The starting design was an antibody Fv modelled against a DUF4365 domain-containing protein from Cyanophyceae, lying across a patch of strands and the loops beside them. All structures and outcomes here came from computation, with no affinity measured.

Target sequence: MDSNIQKEEFSYAYIYAIAATTGCAVQRTTTPLDRLGVDLIITGINNQDIIDFPLLYVQVKCTSRQVLTANSLRYPLSVKNYEELRIRDRYPPLILIVVIVPDQVNDWLNQSEAELCLKRCAYWISLAGKAPTQNQETIIVYIPRENIFTANVLKTMMQRITAGERL

Starting design: VH: EVQLVESGGGLVKPGGSLRLSCAASGYTIGVHEIHWVRQAPGKGLEWIGYINADENLLHYNEKFKTRFTISVDKAKNSAYLQMNSLRAEDTAVYYCTREEPHNPKFDYWGQGTLVTVSS VL: DIQMTQSPSSLSASVGDRVTITCRASEDVENLLAWYQQKPGKVPKLLIYDAKRLQTGVPSRFSGTGSGTDYTLTISSLQPEDVATYFCQQVLLFPLTFGQGTKLEIK

Backbone model:
């Protein structure tokens, strides 16, 4: 398996694990949605009504590079992906998640009978409504380090989507 | 007509401290990343670190992190490089330069200020 | 850290010559690569950004090409005022790093 494809598959597994603990369903997109920058669909499933399940679109990036700084990730994003992510008032909303993994595949998991640790961390940002760029190929996006993609963050996102609020 | 002007360089003894200033004009300093770069005599360029006060961005080359501090004073439209525990190898011309936000290019450079660390 | 290596270290050419300077990164820098000109006694001046984009006010005889780890600065017809040291810089990852420079002289 190509190493970039392996990173991609692991990043999806990372997000699946988080979503599963929150009662969300996760689906990988087919080619038409993938070409529009949507890698995953996360659906919030509740115990009450099934009619208006909140939907979250996710664009996923995975990197082993040293993108962390003191208080943010400094992430080079293609202009194509930036234009997809910055669309204002999109429904379902589309966010960017960057999953950081160690350099060596053997370090991506630590496992014992007590626990399975997926390394290292996932960070998220909404670029919805951000200004257009004059850049031709690449734009630098700064993702706050406090924007860790956790189960509680996902729950909050689903509550906001249900309420018609921005993320 | 963006301009950056460094000042505060001079002769200092090893172990001493010096504060360099970078006065900006033609734009508001907190909006862009300001980087500090140095060039030892006859040598290449070495990146020290950067700051963007409006976006709370700050990062240092690990080589300098314990001795050098970058800050901004928006009221004076100026950036600063505080250098402590100076060594002979810190002798260089120090430049401030501006990064275009979201498009990493260094489009404006100051004229530099010479720091000489010598007994 | 990403290391940037320039070739040649120095070079002499005649007015009107086509000059090429290469820059190799220790890893893919994803076209986040800049070229600077530093004339003797002067400060660096941005020539090229994003590997191939010409900065405003820079003569069209300068061009940049390359991808991945290998990048080239070309001066299509060398002029006397192009005597300088040329530096590449990667801006992908911190610490930002520069090539060691290429000194260009006129024969």

Residues are numbered sequentially along each chain. Heavy CDR-H3 ran alongside target Ile139 and Ile140, while CDR-H2 reached Thr69, Asn71 and Tyr142. The light chain met target Arg65 with acidic side chains, Glu137 with a lysine, and Arg74 and Pro76 with CDR-L3.

The first step was heavy H102Q. His102, in CDR-H3, lay against target Ile139 and hydrogen-bonded to Asn135 and the Ile140 backbone. I read the prediction as a non-event for binding. Gln102 kept the Asn135 and Ile139 contacts but lost the Ile140 bonds, perhaps offset by new light-chain contacts with target Thr138 and Ile140. The starting design remained the parent sequence, the best so far.

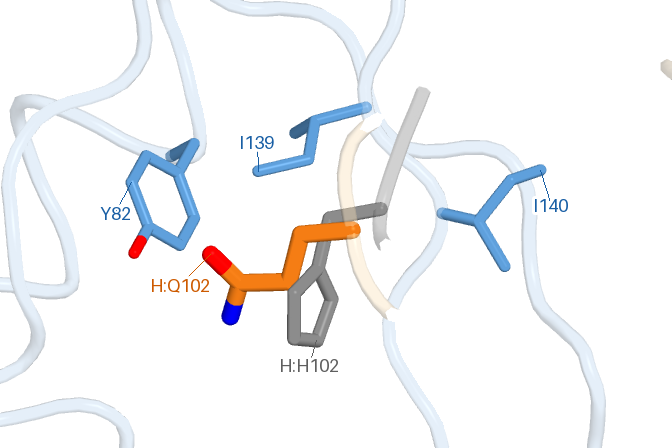
Heavy H102Q near target Ile139 and Ile140, with the old side chain gray, the new one orange and target residues blue. Throughout, dashed lines are the polar contacts of just the one model drawn; a bond that most other predictions lack is treated as absent in the text.

Next came light L32Y/V91Q. Leu32 in CDR-L1 rested against target Thr138, and the backbone of Val91 in CDR-L3 bonded to Arg74. What the pair did, basically, was reduce predicted binding sharply, and it was discarded. No reliable pose emerged. The larger side chains may have crowded the interface, but neither could be blamed individually.

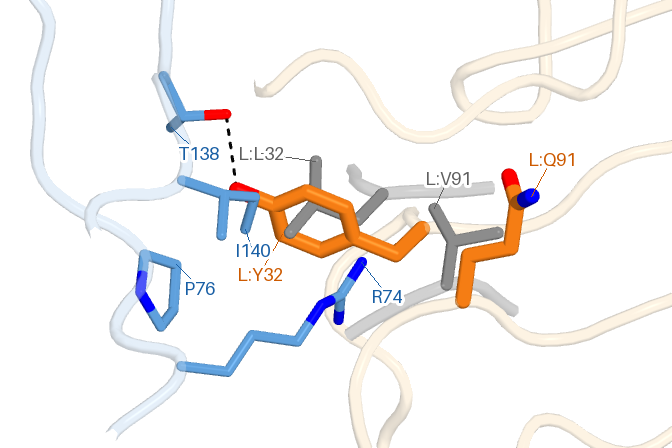
Light L32Y/V91Q with target Arg74, Pro76, Thr138 and Ile140.

In heavy H32E/N103R, His32 of CDR-H1 had no lasting target contact, while Asn103 of CDR-H3 leaned on target Asn135. With both mutations present, the modelled hold loosened, so the parent sequence stayed. Glu32 made no steady contact either, and Arg103 only grazed Gln134. Heavy Glu33 gained a hydrogen bond to target Tyr142, but light Lys52 lost its salt bridge to Glu137, possibly the greater cost.

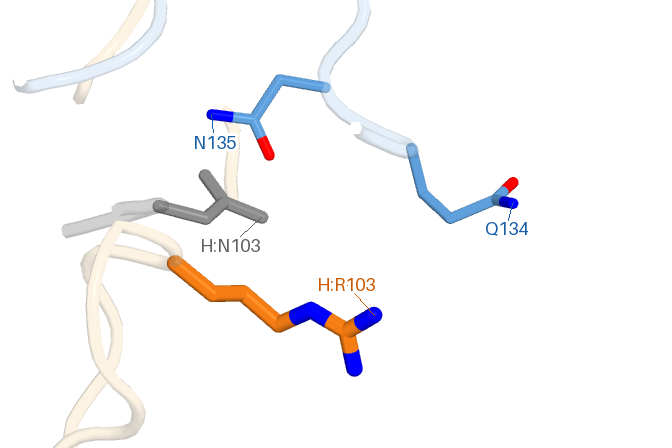
Heavy N103R beside target Gln134 and Asn135.

Heavy E33N changed a CDR-H1 glutamate that just brushed target Tyr142. As I see it, this was a gain for predicted binding, and it became the parent sequence. Asn33 hydrogen-bonded to Tyr142, as did the backbone of heavy Pro101, and light Arg53 reached the target Gln134 backbone. A short, neutral amide probably fitted beside the tyrosine better than a longer, charged acid.

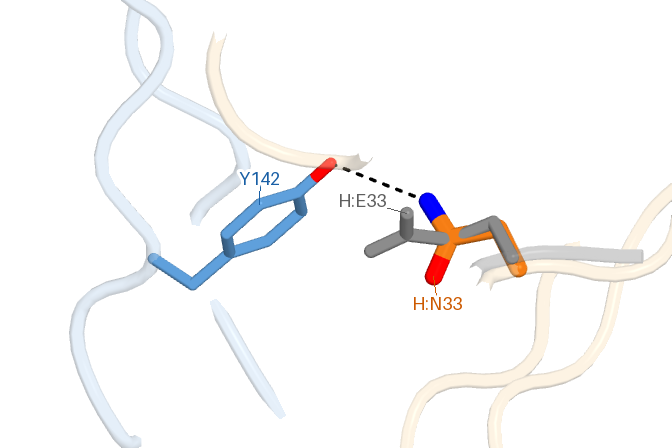
Heavy E33N beside target Tyr142.

Light D50H replaced a CDR-L2 aspartate bonded to the backbone of target Gln136. In essence, it left computed binding as it was and was not kept. His50 only skimmed Asn135 and Thr138, and light Arg53 lost its Gln134 bond, suggesting that these polar links contributed little.

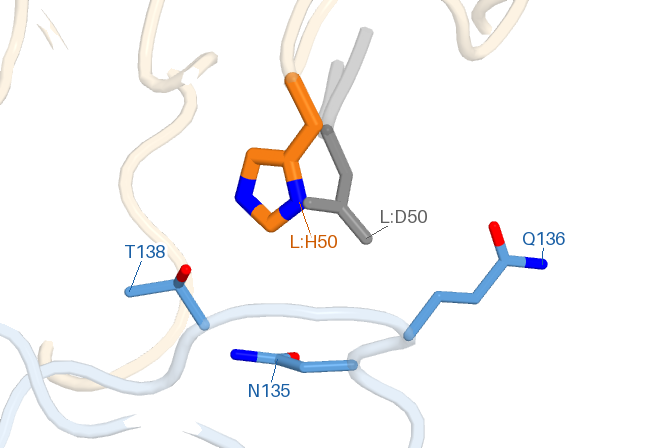
Light D50H with target Asn135, Gln136 and Thr138.

The following step joined heavy Y50I with light E27N/F94Y. Heavy Tyr50 (CDR-H2) and light Glu27 (CDR-L1) had only glancing contact with target Tyr142 and Arg65, respectively, whereas light Phe94 (CDR-L3) sat against Thr69 and Arg74. With these mutations in place, the predicted grip held steady, and the parent sequence stood. Ile50 and Asn27 made no lasting contact, but Tyr94 kept both partners, and CDR-H2 added contacts with target Thr69 and Ala70. Either aromatic ring apparently served at light 94.

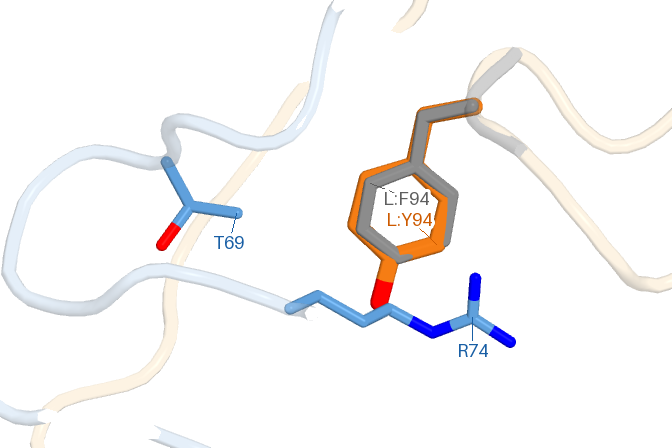
Light F94Y against target Thr69 and Arg74.

Heavy H102Q was then tried on the Asn33 background, where His102 touched target Tyr142 as well as its earlier partners. To my eye, it was a non-event for predicted binding and was left out. Gln102 gave up Tyr142 and the side-chain bond to Ile140, but lay against both isoleucines and retained the backbone pairing with Ile140, which may have been enough.

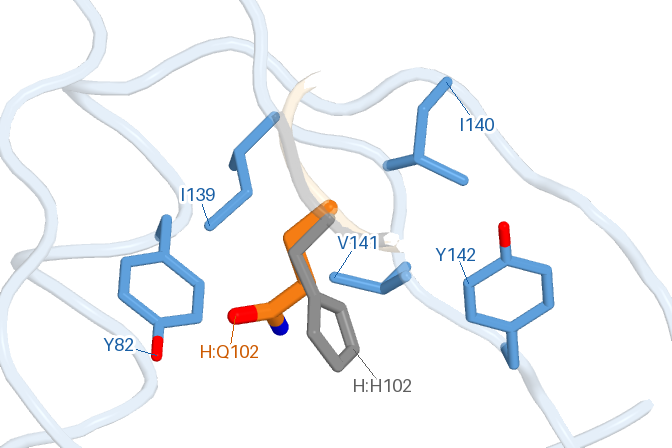
Heavy H102Q along target Ile139, Ile140 and Tyr142.

Heavy P101Y came with light E30D/V91A. Pro101 in CDR-H3 touched target Tyr142 and bonded to it through its backbone. Light Glu30 in CDR-L1 paired with Arg65 and bonded to Thr138, and Val91 offered its backbone to Arg74. The set basically left modelled binding unchanged and was not adopted. Tyr101 and Ala91 preserved the old contacts, and Asp30 kept the salt bridge. The Thr138 bonds and some contacts elsewhere disappeared, evidently at little net cost.

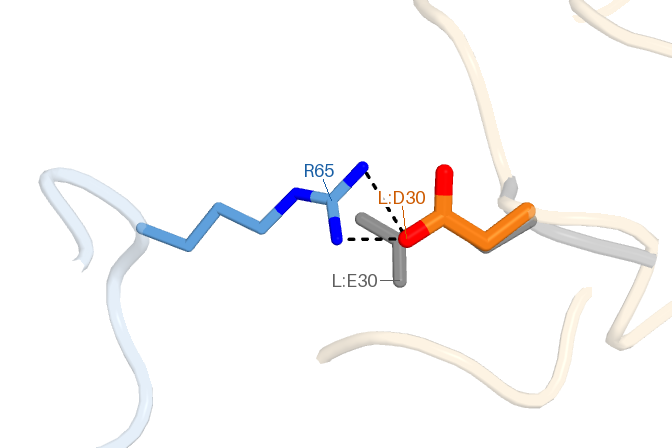
Light E30D near target Arg65, with the old binder laid onto the new pose.

Light R53Y altered a CDR-L2 arginine that lay against target Gln136 and bonded to the Gln134 backbone. With tyrosine there, the predicted hold tightened, giving a new parent sequence. Tyr53 stayed against Gln136 and hydrogen-bonded to Glu137, although heavy Asn103 and light Asn31 lost bonds to target Asn135 and Glu137. A rigid ring with a polar tip may have suited this loop better than a flexible cation.

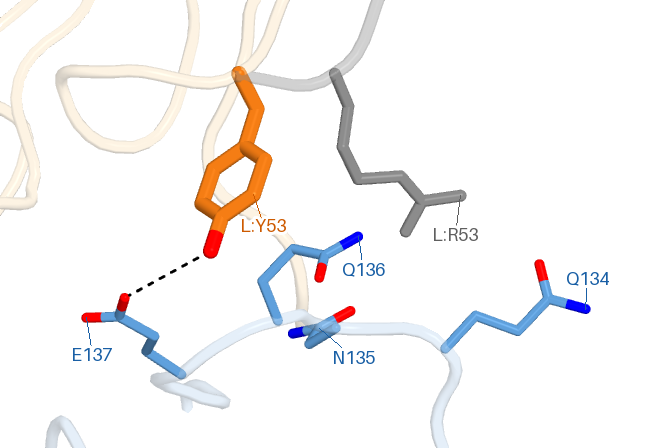
Light R53Y beside the target loop from Gln134 to Glu137.

Heavy L58M concerned a CDR-H2 leucine that scarcely reached target Ala70. I would call it a non-event for computed binding, and it was not retained. Met58 merely brushed Thr69 and Asn71, so the position was probably too peripheral for this swap to matter.

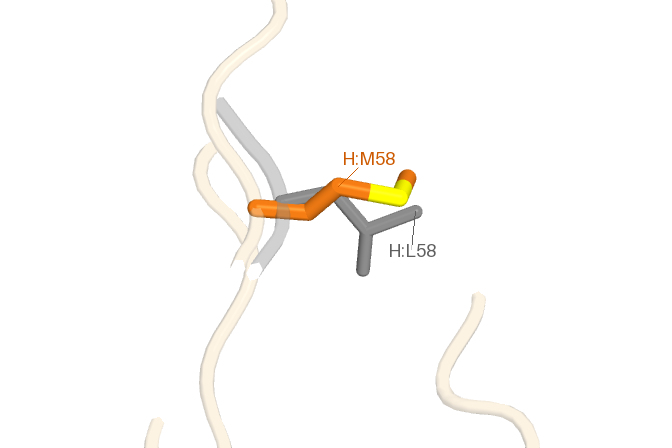
Heavy L58M, with no target residue close enough to be drawn.

Heavy F106L was combined with light E30D/L96F. Phe106 in CDR-H3 had no steady target contact, Glu30 formed a salt bridge with target Arg65, and Leu96 in CDR-L3 grazed Arg74. What the trio did was boost predicted binding, and all were carried forward. Leu106 stayed off the target, Asp30 kept the bridge while light Glu27 lost its own, and Phe96 settled against Arg74. Aromatic rings pair well with arginine, a plausible explanation, though no mutation was isolated.

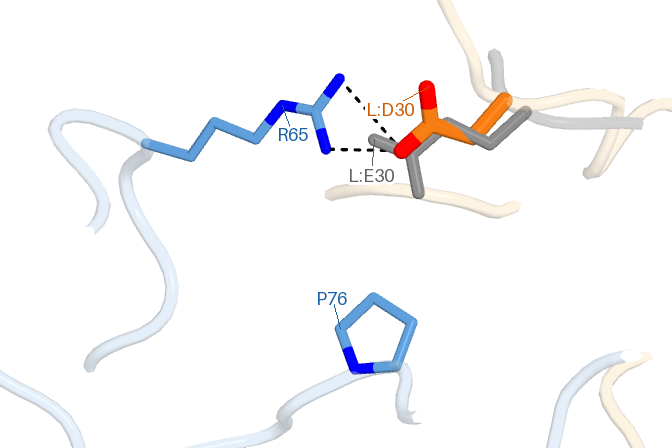
Light E30D with target Arg65 and Pro76.

Then came heavy H102P with light K52N/L93I. His102 paired with the backbone of target Ile140, Lys52 in CDR-L2 bridged to Glu137, and Leu93 in CDR-L3 rested on Arg65. With these present, the modelled hold loosened drastically, and the set was dropped. The complex could not be placed with confidence. Proline lacks a backbone NH and asparagine lacks lysine's charge, so either might have broken an anchor, and Ile93 could not be cleared.

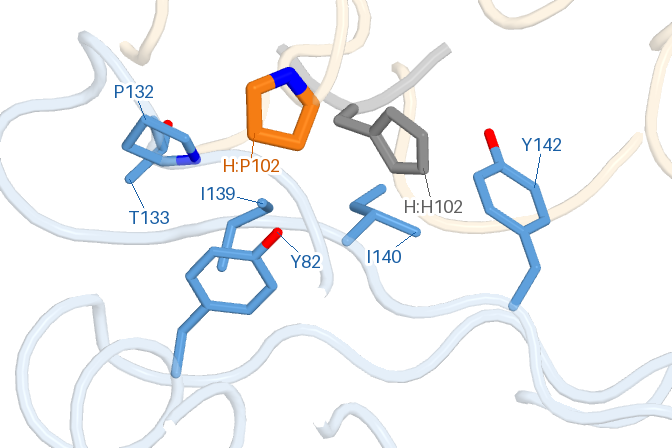
Heavy H102P near target Ile139, Ile140 and Tyr142.

Heavy N33Y replaced the asparagine hydrogen-bonded to target Tyr142. The way I see it, this was a large loss for predicted binding, so Asn33 stayed. Tyr33 pressed against Tyr142 without the hydrogen bond, and the backbone bond from heavy Pro101 vanished too. The site seemed to want a compact polar group rather than bulk.

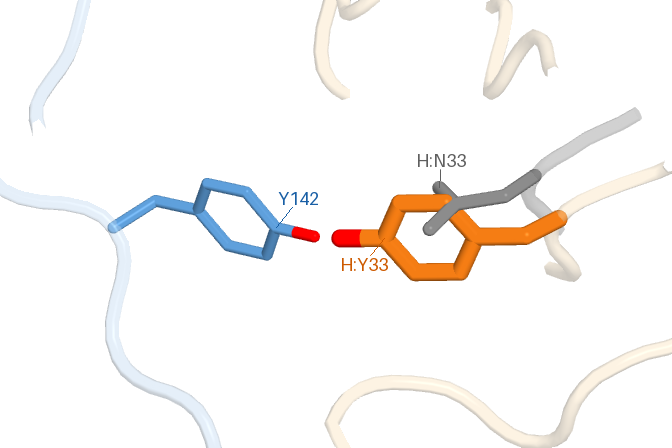
Heavy N33Y beside target Tyr142.

Heavy N33E/L106F with light Y53R restored three starting residues. Asn33 had bonded to target Tyr142, Leu106 had no steady contact, and Tyr53 had engaged Gln136 and Glu137. Basically, the reversal cut computed binding steeply and was rejected. Glu33 hardly reached Tyr142, heavy Pro101 lost its bond there, and Phe106 remained off the target. Arg53 formed a salt bridge with Glu137, which did not rescue the set. This agreed with the earlier single mutations at heavy 33 and light 53.

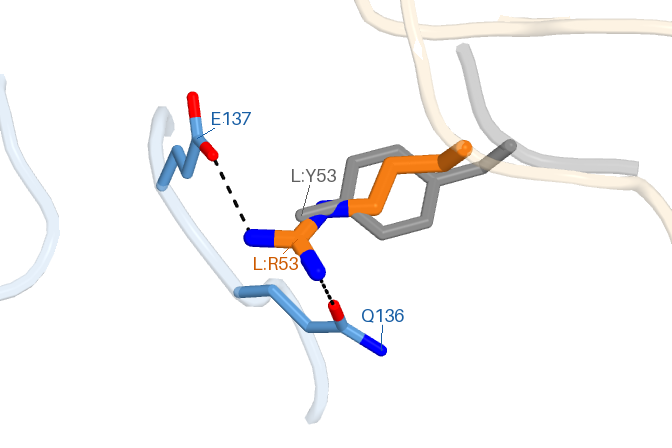
Light Y53R with target Gln136 and Glu137.

Heavy P101Y/H102Q changed adjacent CDR-H3 residues. The Pro101 backbone bonded to target Tyr142, while His102 engaged Asn135, Ile139, Ile140 and Tyr142. With both mutations present, the predicted hold tightened, and this became the parent sequence. Tyr101 traded the backbone bond for side-chain contact with Tyr142. Gln102 kept all the histidine's interactions and also nestled against Ile140, while light Tyr49 and Tyr53 added contact with target Gln136 and Glu137. Both mutations had appeared in neutral steps, so the benefit may have depended on their pairing or on the changed background.

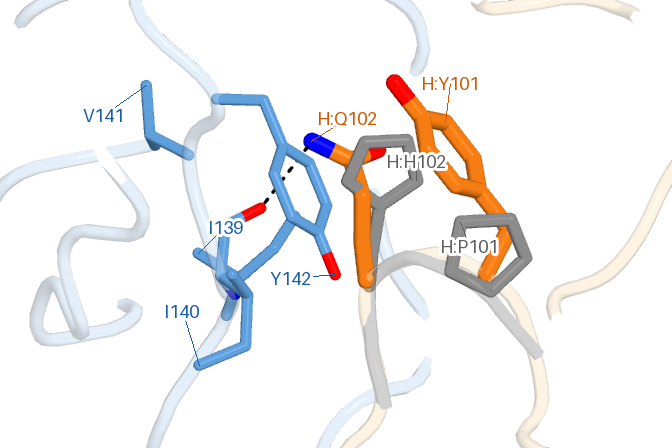
Heavy P101Y/H102Q along target Ile139 to Tyr142.

Light L93G/F96Y altered the CDR-L3 residues lying against target Arg65 and Arg74, respectively. I read this as a loss for predicted binding, and the parent sequence was kept. Tyr96 stayed against Arg74 and added a hydrogen bond, but Gly93 left Arg65 and only grazed Arg74, and light Asp30 lost its salt bridge. Removing the leucine may have left Arg65 unsupported, although the two mutations were not separated.

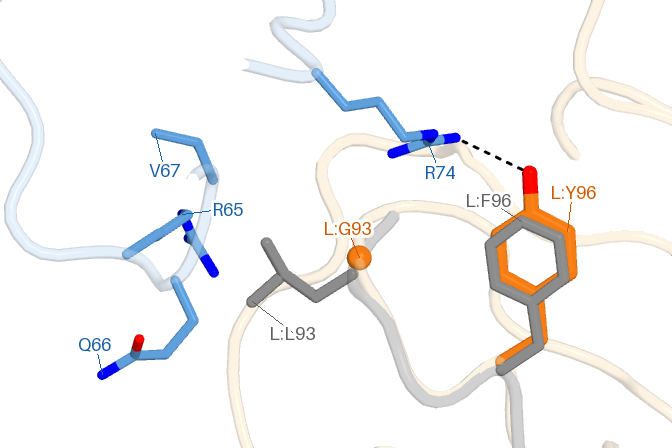
Light L93G/F96Y with target Arg65 and Arg74.

The best design overall carried heavy E33N/P101Y/H102Q/F106L and light E30D/R53Y/L96F. It had a confidently modelled interface and was predicted to bind far better than the starting design.

Final design: VH: EVQLVESGGGLVKPGGSLRLSCAASGYTIGVHNIHWVRQAPGKGLEWIGYINADENLLHYNEKFKTRFTISVDKAKNSAYLQMNSLRAEDTAVYYCTREEYQNPKLDYWGQGTLVTVSS VL: DIQMTQSPSSLSASVGDRVTITCRASEDVDNLLAWYQQKPGKVPKLLIYDAKYLQTGVPSRFSGTGSGTDYTLTISSLQPEDVATYFCQQVLLFPFTFGQGTKLEIK

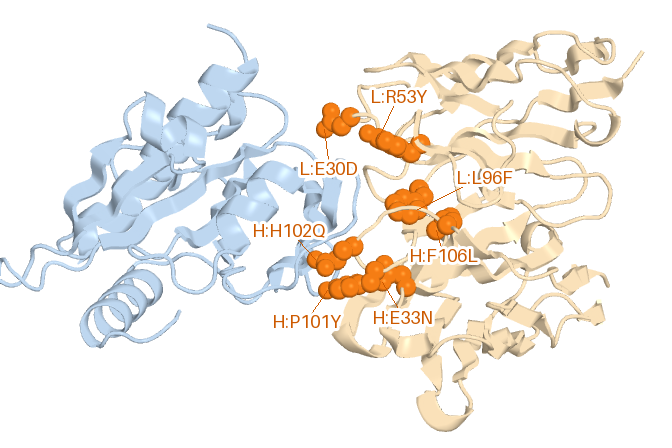
The final complex, with the target pale blue, the binder pale orange and side chains that differ from the start as orange spheres.

For this target, the predictions favored a small neutral amide at heavy 33 facing target Tyr142, with Tyr101 alongside, and glutamine or histidine at heavy 102, paired backbone to backbone with target Ile140. At the target's Gln136 and Glu137, they preferred tyrosine to arginine at light 53, with Lys52 retained for the salt bridge. The best models met target Arg65 with an acid at light 30 and leucine at light 93, and Arg74 with the CDR-L3 backbone and aromatic rings at light 94 and 96.

The clearest things to avoid were tyrosine or glutamate at heavy 33. Proline at heavy 102, arginine at heavy 103, bulkier residues at light 32 and 91, and loss of light Lys52 or Leu93 also accompanied weaker predicted binding, though each was seen only alongside other mutations.